Designing an antibody Fv against a Bacteroidota ACT domain-containing protein

The target is an ACT domain-containing protein from Bacteroidota, possibly one domain of a longer chain.

Target sequence: MSSEGNRIVSAKWTTHKILSFLTRIRIMGIDKIGMFNEISNLISKELSINMRTINIEVHDGIFEGILDLYVHNTKDLNNLIMNLIKIKGIDSVRRIETIEG

The site combines a helix bearing Ile81, Met82 and Ile85 with strands bearing Met28, Ile62, Glu64 and the stretch from Asp91 to Arg95.

Starting Fv: VH: DVQLQESGPSLVKPSQTLSLTCSVTGDSRRSRYWSWIRKFPGNRLEYMGYVSSSGKAYYNPSLKSRISITRDTSKNQYYLDLNSVTTEDTATYYCANYPGLYWGQGTLVTVSA VL: DIVLTQSPATLSVTPGNSVSLSCRASQSILVFLHWYQQKSHESPRLLIKYALLRESGIPSRFSGSGSGTDFTLSINSVETEDFGMYFCQQTESLPYTFGGGTKLEIK

Computed backbone of the complex, before any changes:
Amino acid sequence: MSSEGNRIVSAKWTTHKILSFLTRIRIMGIDKIGMFNEISNLISKELSINMRTINIEVHDGIFEGILDLYVHNTKDLNNLIMNLIKIKGIDSVRRIETIEG
Amino acid sequence: DVQLQESGPSLVKPSQTLSLTCSVTGDSRRSRYWSWIRKFPGNRLEYMGYVSSSGKAYYNPSLKSRISITRDTSKNQYYLDLNSVTTEDTATYYCANYPGLYWGQGTLVTVSA
Amino acid sequence: DIVLTQSPATLSVTPGNSVSLSCRASQSILVFLHWYQQKSHESPRLLIKYALLRESGIPSRFSGSGSGTDFTLSINSVETEDFGMYFCQQTESLPYTFGGGTKLEIK
């Protein structure tokens, strides 16, 4: 290995390590009382996903949220998407470009 | 229950601008994004772009220099302008909400001399 | 652009039998895959959203499965009103793209 312990340790970390990657999700829907709390509780409490930022806008009763989240793998990301779309009032979930470059 | 109706000319001459209107009725509060999609002869579908109720738009890069999507929120109307059309722009044009949950009936636009 | 490949192009079936339609993406689209039915002279009708979720009002004989690159629409016990075109659509990245369609026709 290229530095004997390093390559083996790096391969072990690559195979078993819990790395997170940044993903940006846009959610759209009809605003309701407690919508922000329901979304934040789902992400943080129920799914234990680390939030980087959350930006919420409401215009004419229409909710738009942009969430920057650290997820560990695509299975957890798919589970998040499925749970978000099931929240009453949310009409669409979309992955969007995160940081340019 | 959102209803979408496309309207505009069914025949456009080459080099002209194709202009279509999407009229939205019902509970438009459920969507902030309105899309235009077209279906060519032979069943190929192309996502053309969207406009938000705030006026922010996205255009498919394949159409970027020719397409404009705008809106008039007071009328609940959304507009497609496609410049410099050719016979290859002959298609059925649909408006839809994002990501395509509710489609209009579609309007066939033929581009010919 | 993400290419969606639907197979088969045409599927002939006797009513009462079950079928599966395939949609394969050129790269992972997670669960951002939606299925539409389009009958002659009608607009597309959403059947399944986010790969798995049946739209309200869609009969339970329709179901979706898959994630990533391989997706399936299943129709159990096909009925005569089910004949028509079926399209998949990805909404993972812009521009959103559609599959070429599968025609479901009576045998």
């Amino acid at each position: 290995m290229s530095s004997e312990g390093n390559r083996i340790v790096s391969a072990k970390w690559t195979t078993h390590k819990i790395l997170s990657f940044l993903t940006r999700i846009r959610i759209m829907g009809i605003d309701k009382i407690g919508m922000f709390n329901e979304i934040s509780n789902l992400i943080s409490k129920e799914l234990s996903i680390n939030m980087r930022t959350i930006n919420i806008e409401v215009h004419d009763g229409i909710f738009e949220g942009i969430l920057d989240l650290y997820v560990h793998n695509t299975k957890d990301l798919n589970n998040l998407i499925m749970n978000l779309i099931k929240i009453k009032g949310i009409d669409s979930v979309r992955r969007i470009e995160t940081i340019e470059g | 229950d959102v209803q979408l109706q496309e309207s505009g000319p069914s025949l456009v001459k080459p080099s002209q601008t194709l202009s279509l209107t999407c009229s939205v009725t019902g509970d438009s509060r459920r969507s902030r994004y309105w899309s235009w999609i077209r279906k060519f002869p032979g069943n190929r579908l192309e996502y053309m772009g969207y406009v938000s109720s705030s006026g922010k738009a996205y255009y498919n890069p394949s159409l970027k220099s020719r397409i404009s999507i705008t809106r008039d929120t007071s009328k609940n109307q959304y507009y497609l302008d496609l410049n410099s059309v050719t016979t290859e722009d002959t298609a059925t044009y649909y408006c839809a909400n994002y990501p395509g949950l509710y489609w209009g009936q579609g309007t066939l636009v033929t581009v010919s001399a | 652009d993400i290419v969606l490949t639907q197979s088969p192009a045409t599927l002939s079936v006797t009513p009462g039998n079950s079928v599966s339609l395939s949609c394969r993406a050129s790269q992972s689209i997670l669960v951002f895959l939606h299925w539409y039915q389009q009958k002659s002279h009608e607009s597309p009708r959403l059947l399944i959203k986010y790969a798995l979720l049946r739209e309200s009002g869609i009969p339970s004989r329709f179901s979706g499965s898959g994630s990533g690159t391989d997706f399936t629409l299943s129709i159990n016990s096909v009925e005569t009103e089910d004949f028509g075109m079926y399209f998949c659509q990805q909404t993972e990245s812009l521009p959103y793209t559609f599959g070429g369609g599968t025609k479901l026709e009576i045998k």

Binder residues are marked HC (heavy chain) or LC (light chain) and numbered sequentially along each chain; unmarked residues belong to the target. Each variant is compared with the parent, the best design so far. All structures and outcomes here are computed, not measured.

1. Applied to the parent, HC Arg29Val/LC Leu94Ile is predicted to be binding-neutral. HC Arg29 only grazes Ile30 and Ile62, and valine makes no stable contact. LC residue 94 trades a marginal contact with Arg94 for packing against Glu100. Elsewhere, HC Tyr98 loses its hydrogen bond to Arg94, while HC Lys56 no longer sits near the like-charged Arg26. Neither mutation is kept.

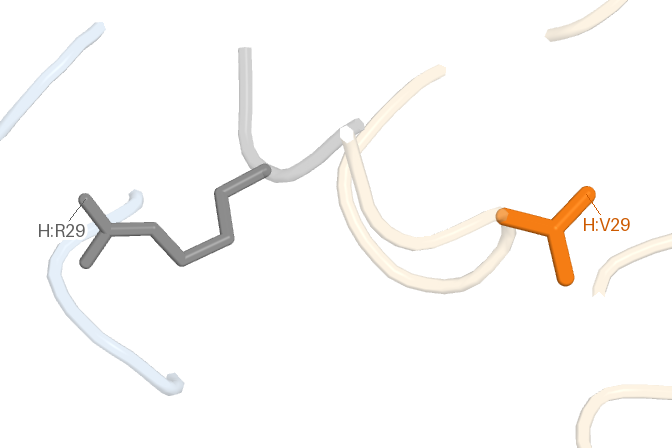
HC Arg29Val, with the old binder overlaid on the new pose and no target residue near enough to draw; close-ups show old side chains in gray, new ones in orange and target residues in blue. These views use one predicted model apiece and draw its polar contacts as dashes; some don't hold up in repeat predictions, and the text doesn't count them.

2. HC Arg29Val alone is judged equivalent to the parent in predicted binding. Valine again has no lasting partner, and the same two interactions disappear, while HC Arg30 gains a salt bridge to Asp60 and HC Ser53 a hydrogen bond to Glu64. HC position 29 appears peripheral, and the parent stays.

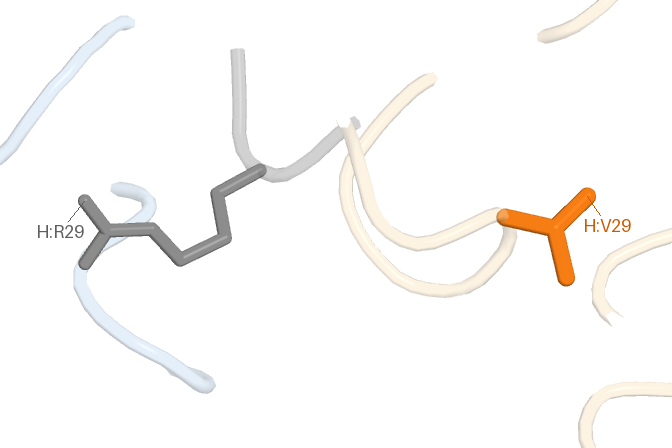
HC Arg29Val, with the old binder overlaid on the new pose and no target residue within drawing range.

3. The predicted effect of LC Phe32Arg/Tyr96Val on binding is strongly negative. In the parent, LC Phe32 lies against Ile81, Val93, Arg94 and Arg95, and LC Tyr96 packs against and hydrogen-bonds to Arg94. The variant has no reliable pose. A positive charge beside two target arginines could be responsible, as could the lost tyrosine. Both mutations are dropped.

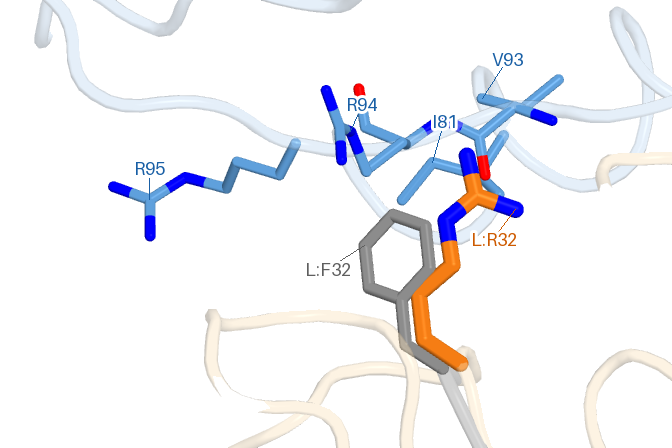
LC Phe32Arg, overlaid on the earlier design's pose, with Ile81, Val93, Arg94 and Arg95.

4. With LC Tyr50Asn/Leu52Met, binding drops sharply, per the model. LC Tyr50 covers Ile81, Ile85 and Val93 and hydrogen-bonds to the Val93 backbone, while LC Leu52 touches Met82. The variant cannot be placed with confidence and is discarded. Losing the ring that links helix and strand seems the likelier cause, though the pair leaves this unproven.

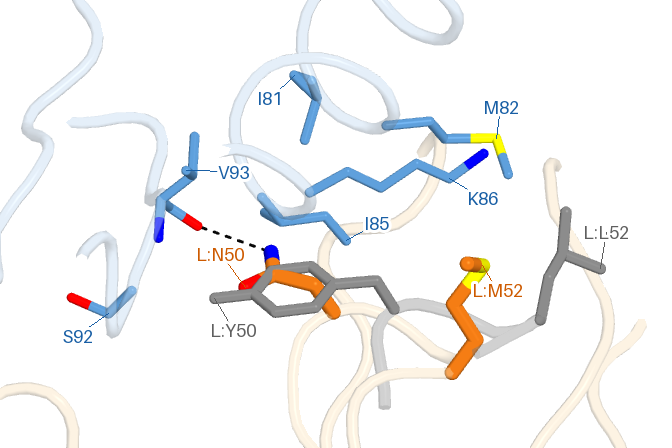
LC Tyr50Asn/Leu52Met with Ile81, Met82, Ile85, Lys86, Ser92 and Val93.

5. With HC Arg29Val/LC Phe32Tyr, the modelled complex seems far more loosely bound. No dependable pose emerges, and the parent stands. Because HC Arg29Val is neutral alone, the loss points to LC Phe32Tyr. Its added hydroxyl may not fit where phenylalanine already meets Ile81 and the strand from Val93 to Arg95.

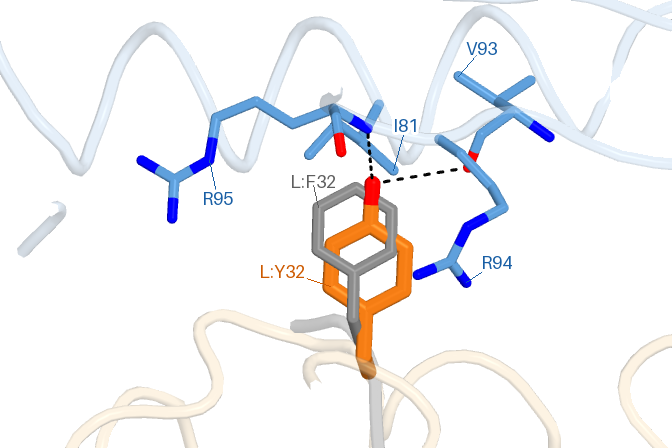
LC Phe32Tyr with Ile81, Val93, Arg94 and Arg95.

6. Applied to the parent, LC Glu92Asp is predicted to favor binding. Both acids form a salt bridge with Arg95, so the contacts alone do not explain the gain. Aspartate is one methylene shorter and may hold the charge pair with less flexibility to lose. This variant becomes the parent.

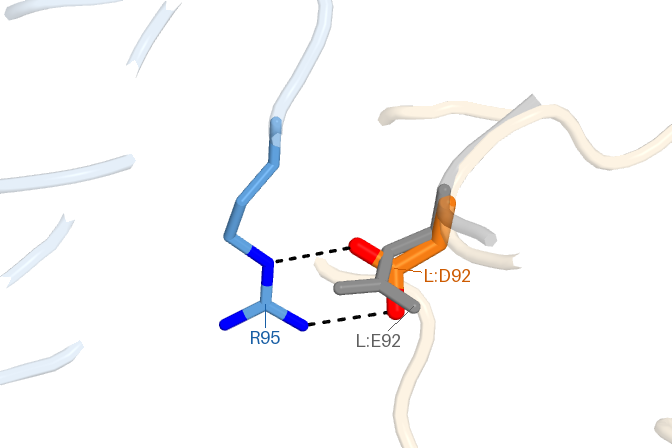
LC Glu92Asp with Arg95.

7. HC Tyr98Phe/LC Tyr50Trp is judged equivalent in predicted binding. HC Phe98 still leans on Arg94 and adds Ser92. LC Trp50 exchanges Ile81 for Ser92 but retains Ile85, Val93 and the backbone hydrogen bond, which its ring NH can donate. Both positions seem to accept another aromatic residue, but neither mutation is carried forward.

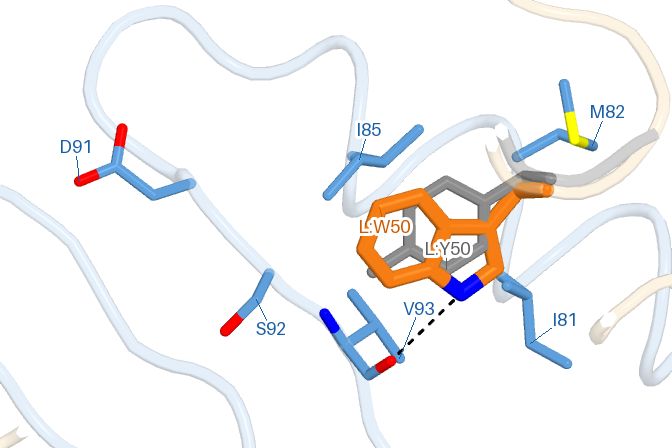
LC Tyr50Trp with Ile81, Met82, Ile85, Asp91, Ser92 and Val93.

8. The computed effect of HC Arg29Ser/Tyr33His on binding is negative. HC Arg29 rests on Ile62 in this parent, a contact serine lacks. HC residue 33 gives up packing on Met28 for a hydrogen bond to Arg94. Given the earlier tolerance at HC position 29, the loss of nonpolar contact with Met28 is the stronger suspect. The parent is retained.

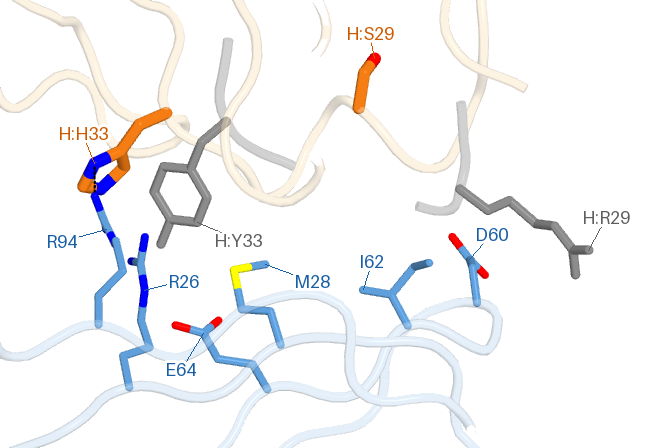
HC Arg29Ser/Tyr33His with Arg26, Met28, Asp60, Ile62, Glu64 and Arg94.

9. LC Tyr50Val makes binding fall steeply, per the model. The pose becomes uncertain, and this time a single mutation is responsible. Valine is hydrophobic, but it is probably too short to span Ile81, Ile85 and Val93, and its side chain cannot hydrogen-bond to the strand. LC Tyr50 stays.

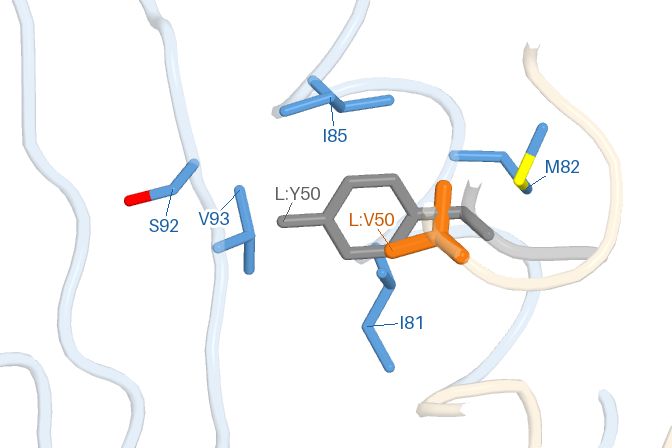
LC Tyr50Val with Ile81, Met82, Ile85, Ser92 and Val93.

10. With HC Tyr98Trp, the modelled complex seems just as tightly bound. Like phenylalanine, tryptophan keeps the Arg94 contact and reaches Ser92, while HC Arg29 slips off Ile62. Neither ring size nor the tyrosine hydroxyl appears critical here. The parent is unchanged.

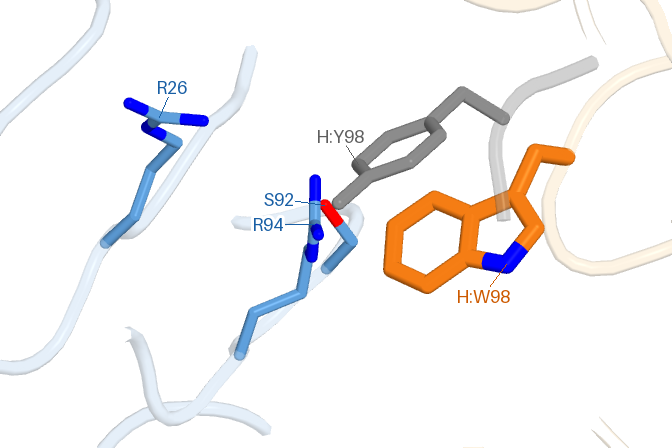
HC Tyr98Trp with Arg26, Ser92 and Arg94.

11. Applied to the parent, LC Tyr50Lys is predicted to strongly disfavor binding. Again there is no trustworthy pose. Lysine has length and can donate hydrogen bonds, but it brings a charge and no flat face to the patch around Ile81 and Ile85. Together with asparagine, valine and tryptophan, this suggests the position needs an aromatic ring. The mutation is dropped.

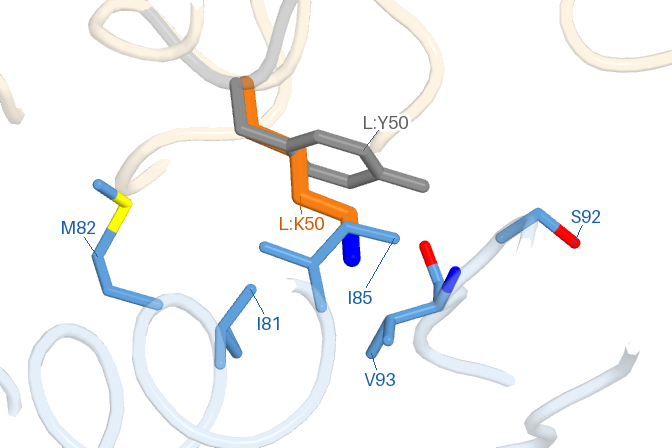
LC Tyr50Lys, overlaid on the earlier design's pose, with Ile81, Met82, Ile85, Ser92 and Val93.

12. HC Arg30Asp/LC Leu53Ile is judged worse in predicted binding. HC Arg30 packs against Ile30 and pairs with Asp91 in this parent, whereas aspartate loses both and merely brushes Ile62. LC Ile53 keeps leucine's contacts with Met82 and Ile85. The charge reversal is the more plausible cause, although it is not tested alone. Neither mutation is kept.

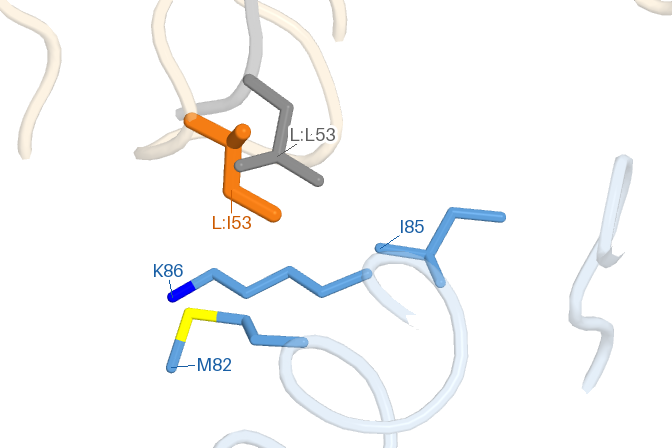
LC Leu53Ile with Met82, Ile85 and Lys86.

13. The predicted effect of LC Phe32Asn/Thr91Ser on binding is positive. Phenylalanine's packing on Ile81, Arg94 and Arg95 gives way to a hydrogen bond from LC Asn32 to the Val93 backbone. LC Ser91 just reaches Arg94, where threonine had no steady partner. The pose shifts: LC Ser28 gains a backbone hydrogen bond with Arg95, HC Lys56 pairs with Glu64 and HC Arg32 meets Ile30. Packing is lost between HC Arg29 and Ile62, HC Tyr98 and Arg94, and LC Tyr50 and Val93. A compact amide may suit the strand edge better than the bulkier arginine or tyrosine, but the credit belongs to the pair, which enters the parent.

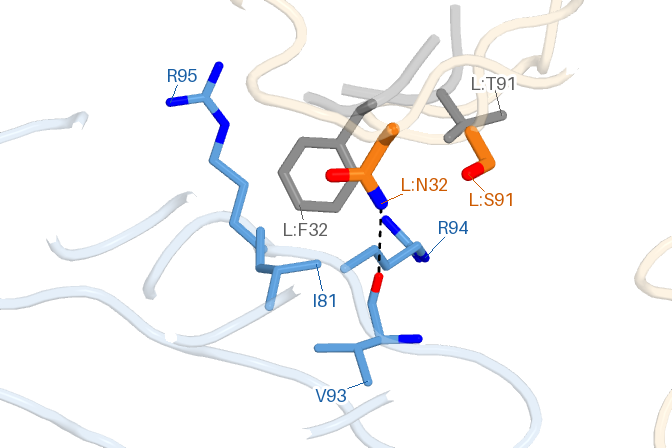
LC Phe32Asn/Thr91Ser with Ile81, Val93, Arg94 and Arg95.

14. With HC Pro99Ser/LC Asp92Glu, binding drops, per the model. HC Ser99 only skims Asp91 and Arg94, much as proline skims Asp91. LC Glu92 keeps the Arg95 salt bridge but no longer packs against it, and the LC Ser28 and LC Asn32 hydrogen bonds vanish, along with the HC Lys56 salt bridge. This agrees with variant 6 in favoring the shorter acid, though serine may contribute. The parent stays.

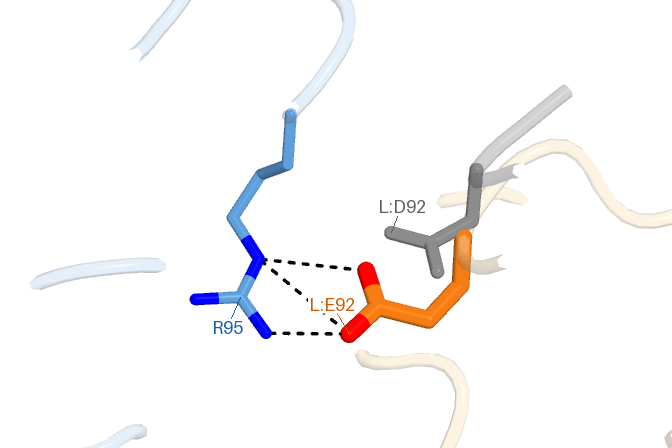
LC Asp92Glu with Arg95.

15. With HC Pro99Thr/LC Leu52Gln, the modelled complex seems more tightly bound. HC Thr99 packs against Asp91, which proline hardly reaches, and LC Gln52 preserves leucine's contact with Met82. LC Asp92 gains a backbone hydrogen bond with Arg94, while the contacts of HC Arg32 with Ile30 and HC Lys56 with Glu64 are lost. Threonine's methyl group may improve the fit, but the two effects cannot be separated. Both mutations are kept.

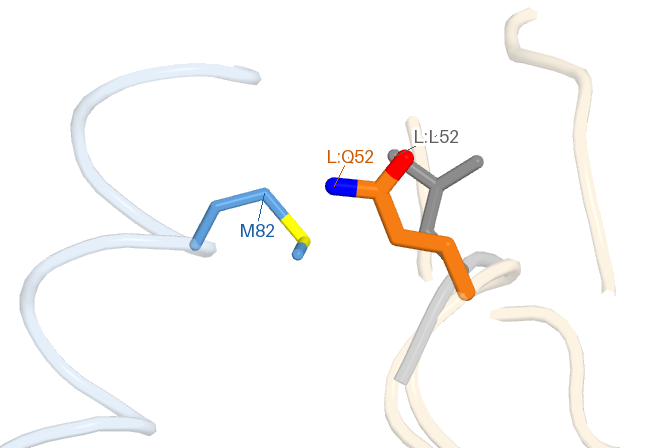
LC Leu52Gln with Met82.

Variant 15 is the best design overall, with a confidently modelled interface and far better predicted binding than the start. It carries HC Pro99Thr and LC Phe32Asn/Leu52Gln/Thr91Ser/Glu92Asp.

Final Fv: VH: DVQLQESGPSLVKPSQTLSLTCSVTGDSRRSRYWSWIRKFPGNRLEYMGYVSSSGKAYYNPSLKSRISITRDTSKNQYYLDLNSVTTEDTATYYCANYTGLYWGQGTLVTVSA VL: DIVLTQSPATLSVTPGNSVSLSCRASQSILVNLHWYQQKSHESPRLLIKYAQLRESGIPSRFSGSGSGTDFTLSINSVETEDFGMYFCQQSDSLPYTFGGGTKLEIK

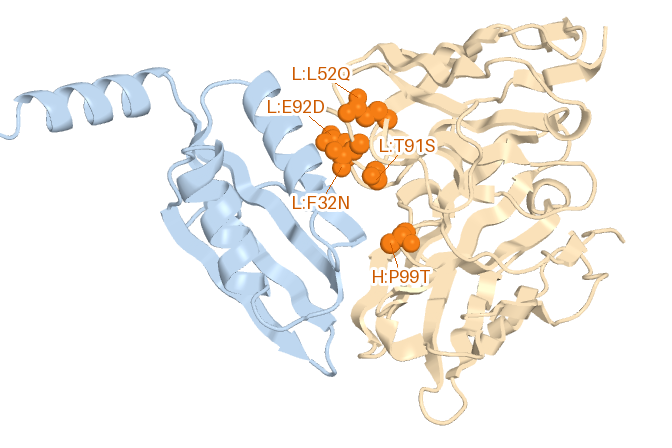
The whole final complex, with the target in pale blue, the binder in pale orange and side chains that differ from the start as orange spheres.

On this target, the predictions favor nonpolar cover for the helix and polar partners for the neighboring strand. LC position 50 needs an aromatic residue, tyrosine or tryptophan, that packs on Ile85 and hydrogen-bonds to the Val93 backbone, while LC Leu30, LC Val31 and LC Leu53 cover more of the helix. Along the strand, they favor LC Asn32 paired with LC Ser91, a short acid at LC position 92 for Arg95, and retaining LC Tyr96 for Arg94. On the heavy chain, they support keeping HC Arg30 against Ile30, HC Tyr33 against Met28 and an aromatic at HC position 98, with HC Thr99 favored in combination with LC Gln52. They argue against small or charged residues at LC position 50 and, less firmly because the evidence comes from paired mutations, against tyrosine or arginine at LC position 32, histidine at HC position 33 and an acid at HC position 30.